# Mutating a nanobody at its interface with a SprT-like protein

An arginine on a loop of the target, a SprT-like domain-containing protein from *Peptoniphilus*, meets a glutamate, an aspartate and another arginine from the starting nanobody. Beside this charged cluster, strands and a helix of the target present tyrosines and aliphatic side chains.

Target sequence: MYITQKIADKTLLKVKSEIEQLGIQVGKIKPSVKLTSNKTTLGTCNKLNNSDFDFEIRITKYIANEQALKNTIAHEILHSVKGCFNHQKKWKAMAEKVNSKYGYNITRLGDISEANVKPKYIVVCKNCGLEYKYFKKGKVIKYLEANSKNIKCGKCRGELELKK

Starting nanobody (VHH): QVQLQESGGGLVQPGGSLRLSCAASGDLSSLIAMGWYRQAPGHQRELVAVKRNSGSTQYTESVKGRFTISRDNARKMVYLQMNSLKPEDTAVYYCNARFRIEYGGNYLEYDYWGQGTQVTVSS

In silico complex, binder last:
């Protein structure tokens, strides 16, 4: 496992400082990351009650490398900004600003492929080979099972196939 | 969740005109395009026209200059104006609504279809 409490806390401090240097007014974040065993979510930004801090950043211990950790922590720090406890325009604009300045890859959903967790479902585009990995039977798997002709690869519109 | 209802099909003479309408209802928040496809007996369903949320349009070559797609976003409608109709335009015409399904920094697309409206071009 790449993640330790020490690595997580140092990375929180570094990423928070970088975001602040862009003039982004982050919320009052607890300076210690809470490590979780979550296999489907890389991180969360949780509001705190009855605390000297307003937010706690929680990160799965399954994050596999430094860049994945930085992307995930940055994603969650941005939720502490006033009006950004969502993924709408303001949050997206800040994510793009951080990505441009520091070379991060902050995305709306995060990429679970950056975690050391095996998916239950792998969907592959038969034309371009793009893989879509899922950990439960959600809407994509249900759509594919109901009518595979109606769901297509977003890159090339190729036919999708569920691997065993 | 999403329903598409076509209307406006029928029988018309060569050179005539028809206007197809499609009403969309349900959760349209992830809609990225609406359009029309057609299918003649023994053939695959083919694109006729699509209008994307960006405003861009695409037509199959055989209908360019004769067919015009338009959208009324307030009423959640898409229309196909078909002029100078030919016998080879005879088909069942299907309304299509294309949706985006997010996946990290990428996505998938999902299509909803209406039940179709018959267009017949004959003397």
């Amino acid at each position: 496992m790449y993640i330790t409490q020490k690595i997580a806390d140092k990375t929180l401090l570094k990423v928070k400082s970088e975001i602040e240097q862009l003039g982004i007014q982050v919320g009052k974040i607890k300076p210690s990351v809470k490590l979780t065993s979550n296999k489907t979510t890389l991180g969360t930004c949780n509001k705190l009650n009855n605390s000297d801090f307003d937010f706690e950043i929680r990160i799965t211990k399954y994050i596999a490398n430094e860049q994945a950790l930085k992307n995930t922590i940055a994603h969650e720090i941005l939720h502490s900004v006033k009006g950004c406890f969502n993924h709408q325009k303001k949050w997206k604009a800040m994510a793009e600003k951080v990505n441009s300045k520091y070379g991060y890859n902050i995305t709306r959903l995060g990429d679970i492929s950056e975690a050391n967790v095996k998916p239950k479902y792998i969907v592959v585009c038969k034309n371009c080979g793009l893989e879509y990995k899922y950990f439960k039977k959600g809407k994509v798997i249900k759509y594919l099972e109901a009518n595979s002709k109606n769901i297509k690869c977003g890159k090339c519109r190729g036919e999708l196939e569920l691997k065993k | 969740q999403v329903q598409l209802q076509e209307s406006g099909g029928g029988l018309v003479q060569p050179g005539g005109s028809l206007r197809l309408s499609c009403a969309a209802s349900g959760d349209l928040s992830s809609l990225i395009a609406m359009g029309w496809y057609r299918q003649a007996p023994g053939h695959q369903r083919e694109l006729v026209a699509v209008k994307r949320n960006s405003g861009s349009t695409q037509y199959t070559e055989s209908v360019k200059g004769r067919f015009t797609i338009s959208r009324d976003n307030a009423r959640k409608m898409v229309y196909l104006q078909m002029n100078s109709l030919k016998p080879e335009d005879t088909a069942v015409y299907y309304c299509n609504a294309r949706f985006r399904i997010e996946y990290g920094g990428n996505y998938l697309e999902y299509d909803y279809w209406g039940q179709g409206t018959q267009v017949t071009v004959s003397s």

The nanobody approaches this arginine, Arg157, and the surrounding surface mainly through its CDR3 loop. Residues are numbered sequentially along each chain, not by an antibody scheme. All structures and effects on binding come from a computational model, not from measurement. Each candidate is made from, and compared with, the best design so far, called the reference.

## 1. F99D

The mutation F99D replaces Phe99, a CDR3 residue with no persistent target contact. It is predicted to improve binding, and the candidate becomes the reference. Asp99 makes no lasting contact either, although binder Asp111 now rests against target Asn150. Any benefit is probably indirect.

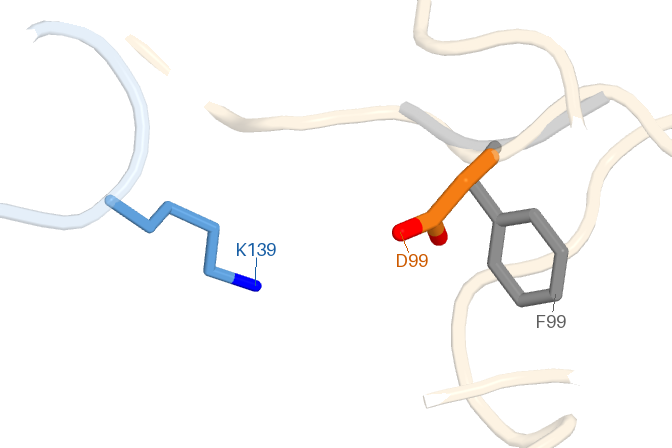
F99D is shown with target Lys139, with the old side chain in gray, the new in orange and the target in blue. Throughout, dashed lines are the polar contacts of just the one model drawn; the text counts only contacts that most of the models share.

## 2. G104P, L108F and E109D

This candidate combines G104P, L108F and E109D in CDR3. Gly104 has no steady partner, and Leu108 lies against target Tyr132, Val140 and Ile151. Glu109 pairs with the backbone of target Lys152, and both packs and forms a salt bridge with Arg157.

Together the mutations are predicted to diminish binding and are dropped. Pro104 grazes target Tyr134, Phe108 additionally reaches Tyr134 and Leu160, and Asp109 keeps its polar bonds but loses the packing. The pose shifts, breaking the hydrogen bonds from binder Tyr103 and Tyr107 to target Lys133 and Tyr132. That displacement may outweigh the added packing, but no single mutation can be blamed.

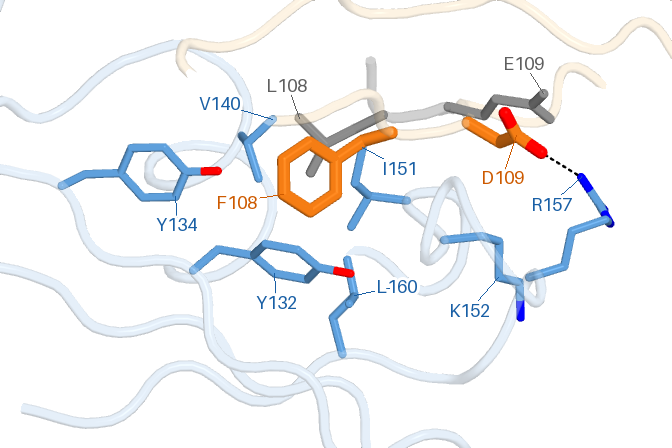
L108F and E109D appear with target residues including Tyr132, Val140, Ile151 and Arg157.

## 3. E109W

E109W puts tryptophan in place of the glutamate that engages target Lys152 and Arg157. The prediction is severely impaired binding, so Glu109 stays. No reliable pose emerges. A bulky, neutral indole cannot form the salt bridge and may also crowd the backbone pairing.

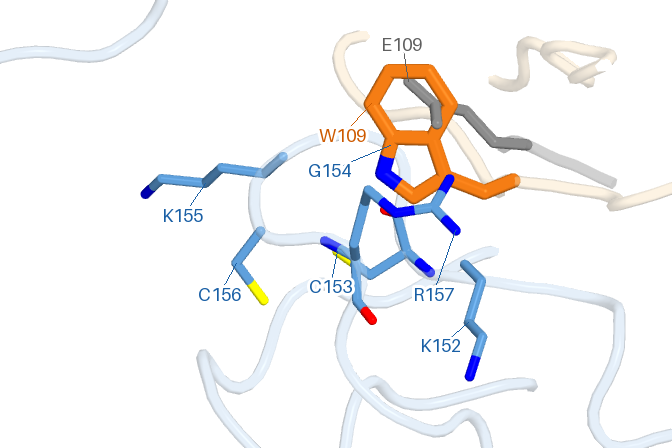
E109W is overlaid on the reference pose beside target Lys152 through Arg157.

## 4. Y107N

Binder Tyr107, mutated here by Y107N, lies against target Gly154 and hydrogen-bonds to both that residue and Tyr132. The mutation is predicted to be harmless but no help, and the reference stands. Asn107 only brushes those partners, while the pose shifts and binder Tyr103 moves from target Tyr132 and Lys133 to Gly138 and Val140. These new contacts may offset the losses.

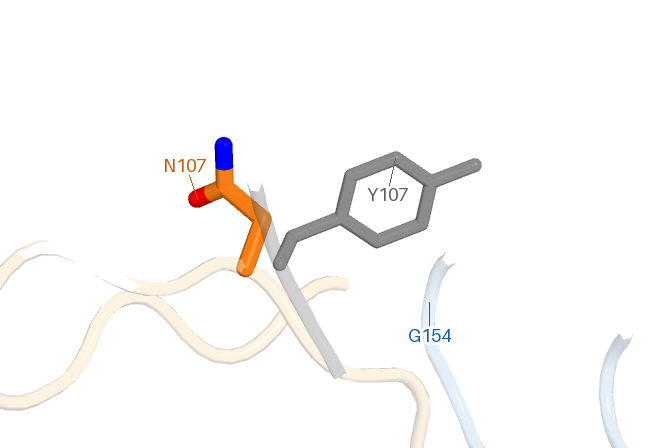
Y107N is drawn with target Gly154.

## 5. Y103I

In CDR3, Y103I replaces a tyrosine that packs against target Tyr132 and Tyr134 and hydrogen-bonds to the Lys133 backbone. It is predicted to be very harmful and is discarded. The complex cannot be modelled with confidence. Isoleucine has no side-chain hydrogen-bonding group, and its branched shape may fit poorly against this strand.

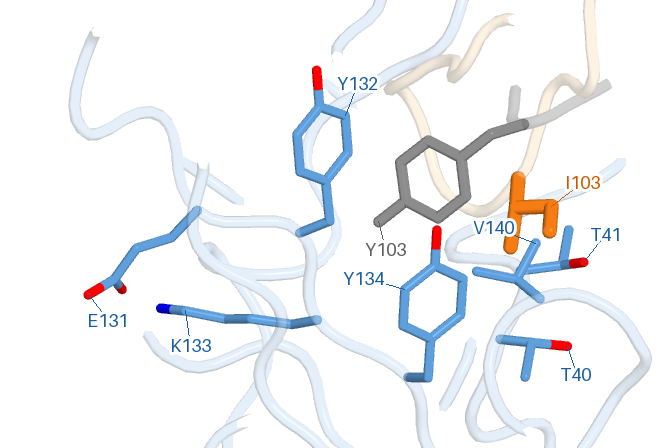
Y103I is shown with target residues including Tyr132, Lys133 and Tyr134.

## 6. Y103N

Y103N gives asparagine the same place beside target Tyr132, Lys133 and Tyr134. This is predicted to boost binding, and the candidate becomes the reference. Asn103 preserves the packing and the hydrogen bond, while binder Asn106 and Leu108 gain contact with target Leu130 and Leu160, respectively. Binder Asp111 stops packing against target Asn150. A compact amide plausibly satisfies the target backbone, as isoleucine cannot, while letting the loop settle closer.

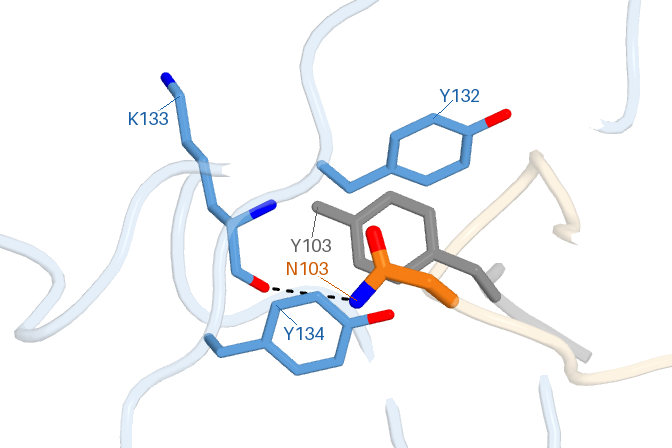
Target Tyr132, Lys133 and Tyr134 are drawn around Y103N.

## 7. Y107L

With Y107L, an aliphatic side chain replaces the tyrosine that engages target Tyr132 and Gly154. Predicted binding diminishes sharply, and Tyr107 is retained. Leu107 leaves those partners for target Leu109. Binder Asn103 loses its bond to target Lys133, and binder Ile101 and Asn106 part from target Lys139 and Leu130. The ring may help position this loop, although asparagine is tolerated in the earlier, Tyr103-containing design.

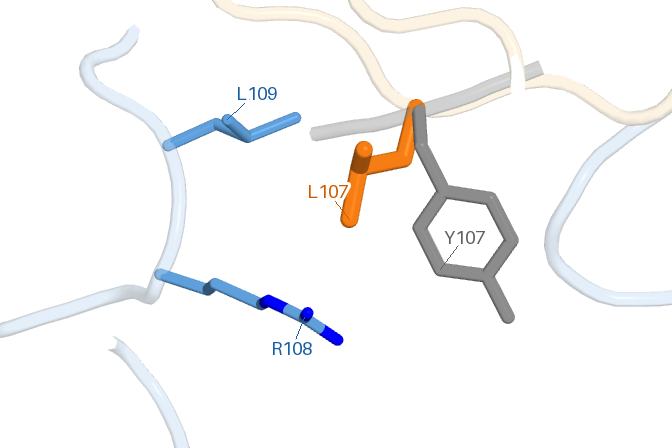
Y107L appears with target Arg108 and Leu109.

## 8. D111E

D111E lengthens the CDR3 aspartate that pairs with the backbone of target Asn150 and forms a salt bridge with Arg157. The mutation is predicted to impair binding greatly and is not kept. Glu111 preserves both interactions and adds a hydrogen bond to Asn150, whereas Trp113 in the binder framework loses its own bond there. The longer side chain may strain the local geometry, but the contacts hardly explain so large an effect.

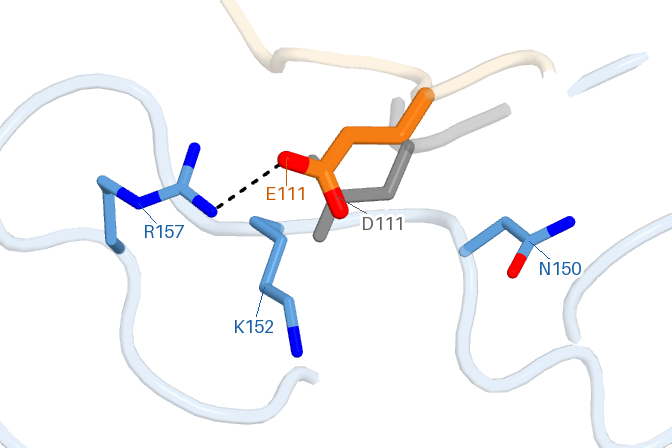
D111E is shown with target Asn150, Lys152 and Arg157.

## 9. D111S

The same aspartate, partner to target Asn150 and Arg157, becomes a small neutral residue in D111S. This is predicted to be harmful, leaving the reference unchanged. Ser111 maintains the backbone pairing but cannot form the salt bridge, which is the likely cost. Charge alone cannot explain this position, however, since glutamate fares worse still.

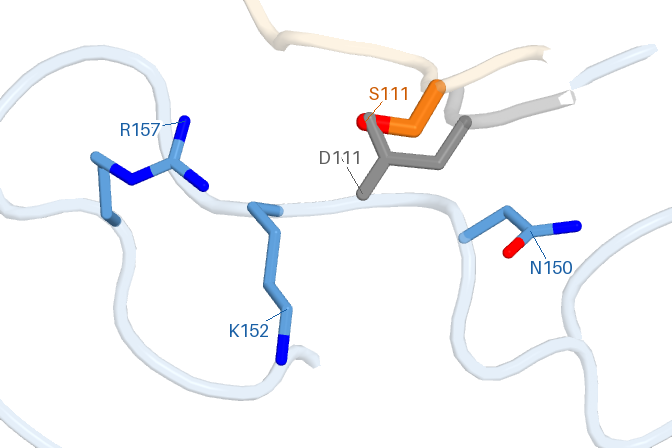
Target Asn150, Lys152 and Arg157 accompany D111S.

## 10. R98K, Y107M and D111G

R98K, Y107M and D111G are made together in CDR3. Arg98 lies against target Arg157 despite their like charges, Tyr107 engages target Tyr132 and Gly154, and Asp111 links to target Asn150 and Arg157. The combination is predicted to diminish binding severely and is set aside. It yields no dependable pose. Losing both a ring and a salt bridge could unsettle the loop, but the individual effects cannot be separated.

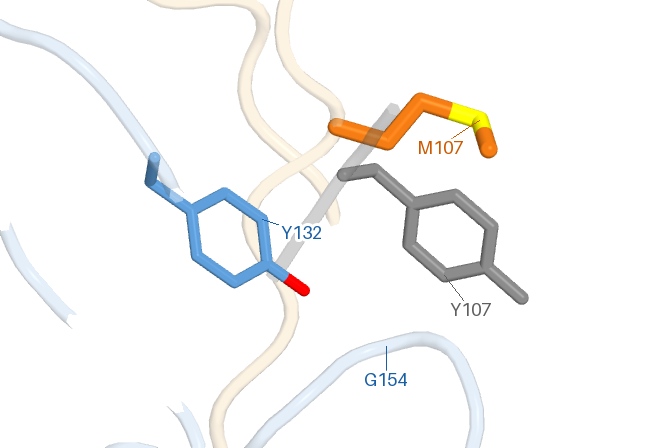
Y107M is overlaid on the reference pose with target Tyr132 and Gly154.

## 11. D111Y

D111Y introduces an aromatic ring where the aspartate meets target Asn150 and Arg157. Binding is predicted to be impaired, so Asp111 remains. Tyr111 holds the backbone pairing and leans on target Lys152, but that packing apparently fails to repay the lost salt bridge.

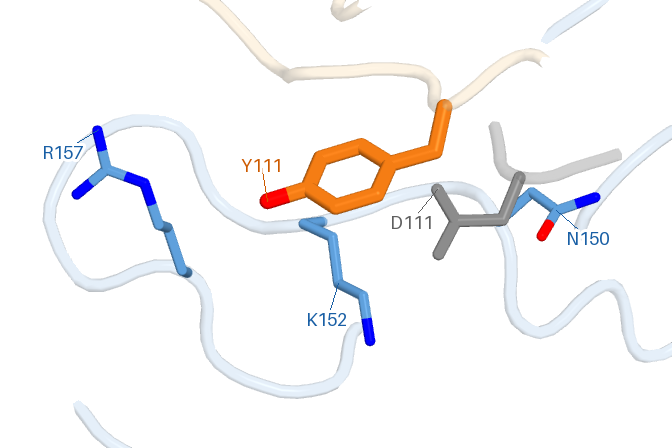
D111Y is drawn beside target Asn150, Lys152 and Arg157.

## 12. Y107F

Y107F removes the hydroxyl from binder Tyr107, whose side chain rests on target Gly154 and hydrogen-bonds to its backbone. The mutation is predicted to be harmless, with no clear gain, and the reference keeps tyrosine. Phe107 loses that bond but retains the packing and its own backbone bonds to target Tyr132 and Gly154. The ring therefore seems to matter more than the hydroxyl.

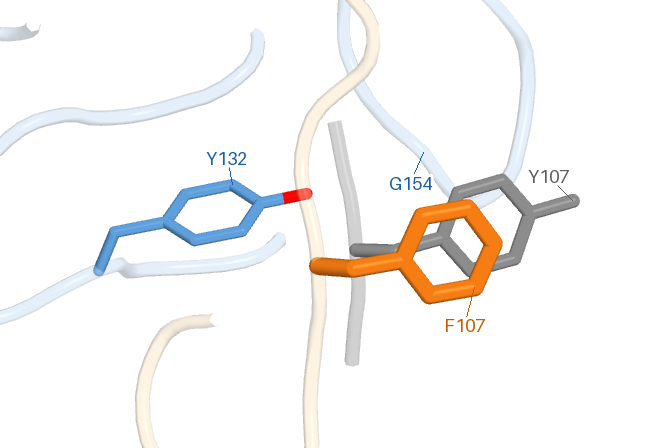
Y107F appears with target Tyr132 and Gly154.

## 13. S30N, E102D and G105N

S30N in CDR1 accompanies E102D and G105N in CDR3, all at positions without persistent target contacts. The set is predicted to be helpful and is carried into the new reference. Asn30 and Asp102 still lack steady partners, Asn105 skims target Thr107, Leu109 and Gly110, and binder Asp111 regains its packing against target Asn150. A change in loop shape is possible, but these light contacts neither explain the gain nor assign it to one mutation.

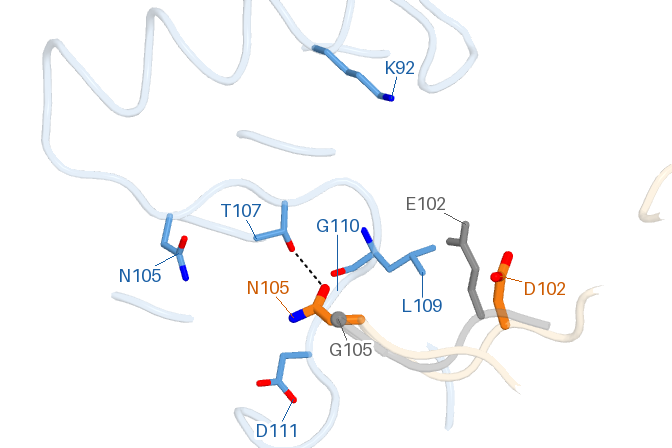
G105N and E102D are shown with target residues including Thr107, Leu109 and Gly110.

## 14. R98G

R98G removes the binder arginine side chain that lies against target Arg157. It is predicted to be strongly harmful, and Arg98 is kept. No trustworthy pose is obtained. Arginines can stack despite their charges, especially with carboxylates nearby, so lost packing or a more flexible CDR3 base may outweigh any relief of repulsion.

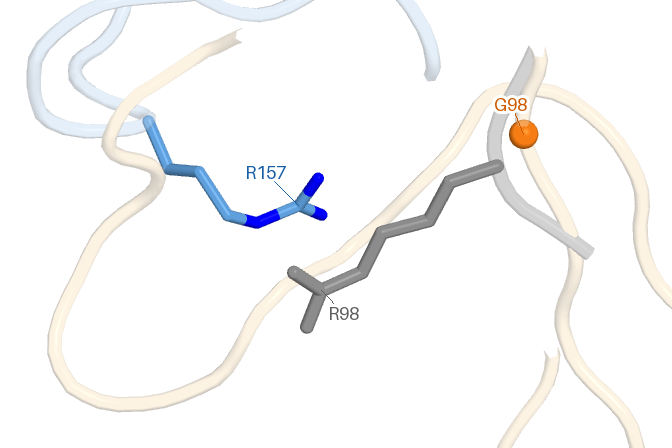
R98G is overlaid on the reference pose next to target Arg157.

## 15. Y107D

Y107D places a carboxylate where the tyrosine meets target Tyr132 and Gly154. The mutation is predicted to impair binding greatly and is rejected. Asp107 scarcely reaches either partner. Binder Ile101 gains contact with target Ile151, but binder Asn103 lets go of target Tyr132 and Lys133, and binder Leu108 of target Leu160. As with leucine, removing the ring appears to disturb neighbouring contacts in the Asn103-containing loop.

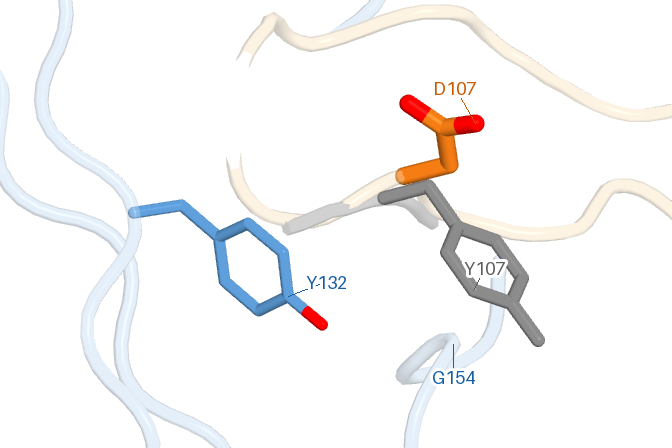
Y107D is drawn with target Tyr132 and Gly154.

## What the predictions favor

The best design is candidate 13, which carries S30N, F99D, E102D, Y103N and G105N. It is predicted to bind far better than the starting nanobody, and its interface is modelled with confidence.

Its sequence: QVQLQESGGGLVQPGGSLRLSCAASGDLSNLIAMGWYRQAPGHQRELVAVKRNSGSTQYTESVKGRFTISRDNARKMVYLQMNSLKPEDTAVYYCNARDRIDNGNNYLEYDYWGQGTQVTVSS

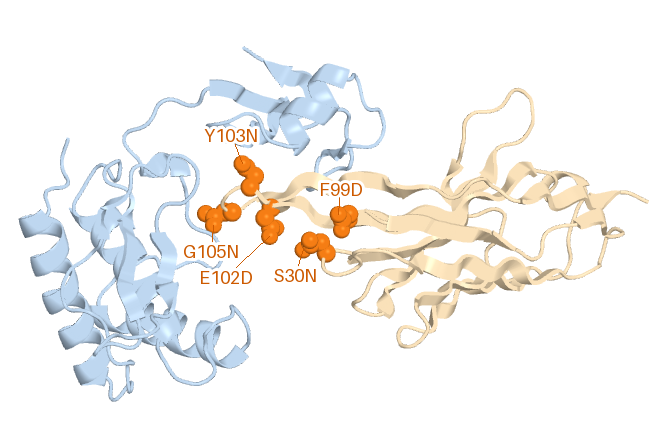
The whole complex shows the target in pale blue and the binder in pale orange, with side chains that differ from the start as orange spheres.

The predictions favor a CDR3 whose backbone at positions 107, 109 and 111 pairs with target Gly154, Lys152 and Asn150. Binder Arg98, Glu109 and Asp111 surround target Arg157, with aspartate preferred at 111 over every replacement tried. Binder Ile101, Leu108 and Tyr110 cover the hydrophobic surface around target Val140 and Ile151, and framework Trp113 bonds to Asn150, although none of these binder residues is mutated alone.

At binder position 103, the preference is for a side chain that can hydrogen-bond to the target Lys133 backbone, with asparagine ahead of tyrosine. Alongside Asn103, position 107 is best served by tyrosine or phenylalanine. Aspartate is favored over phenylalanine at 99, despite having no steady contact. The predictions argue against glycine at 98, isoleucine at 103, leucine or aspartate at 107, tryptophan at 109, and lengthening or neutralizing Asp111.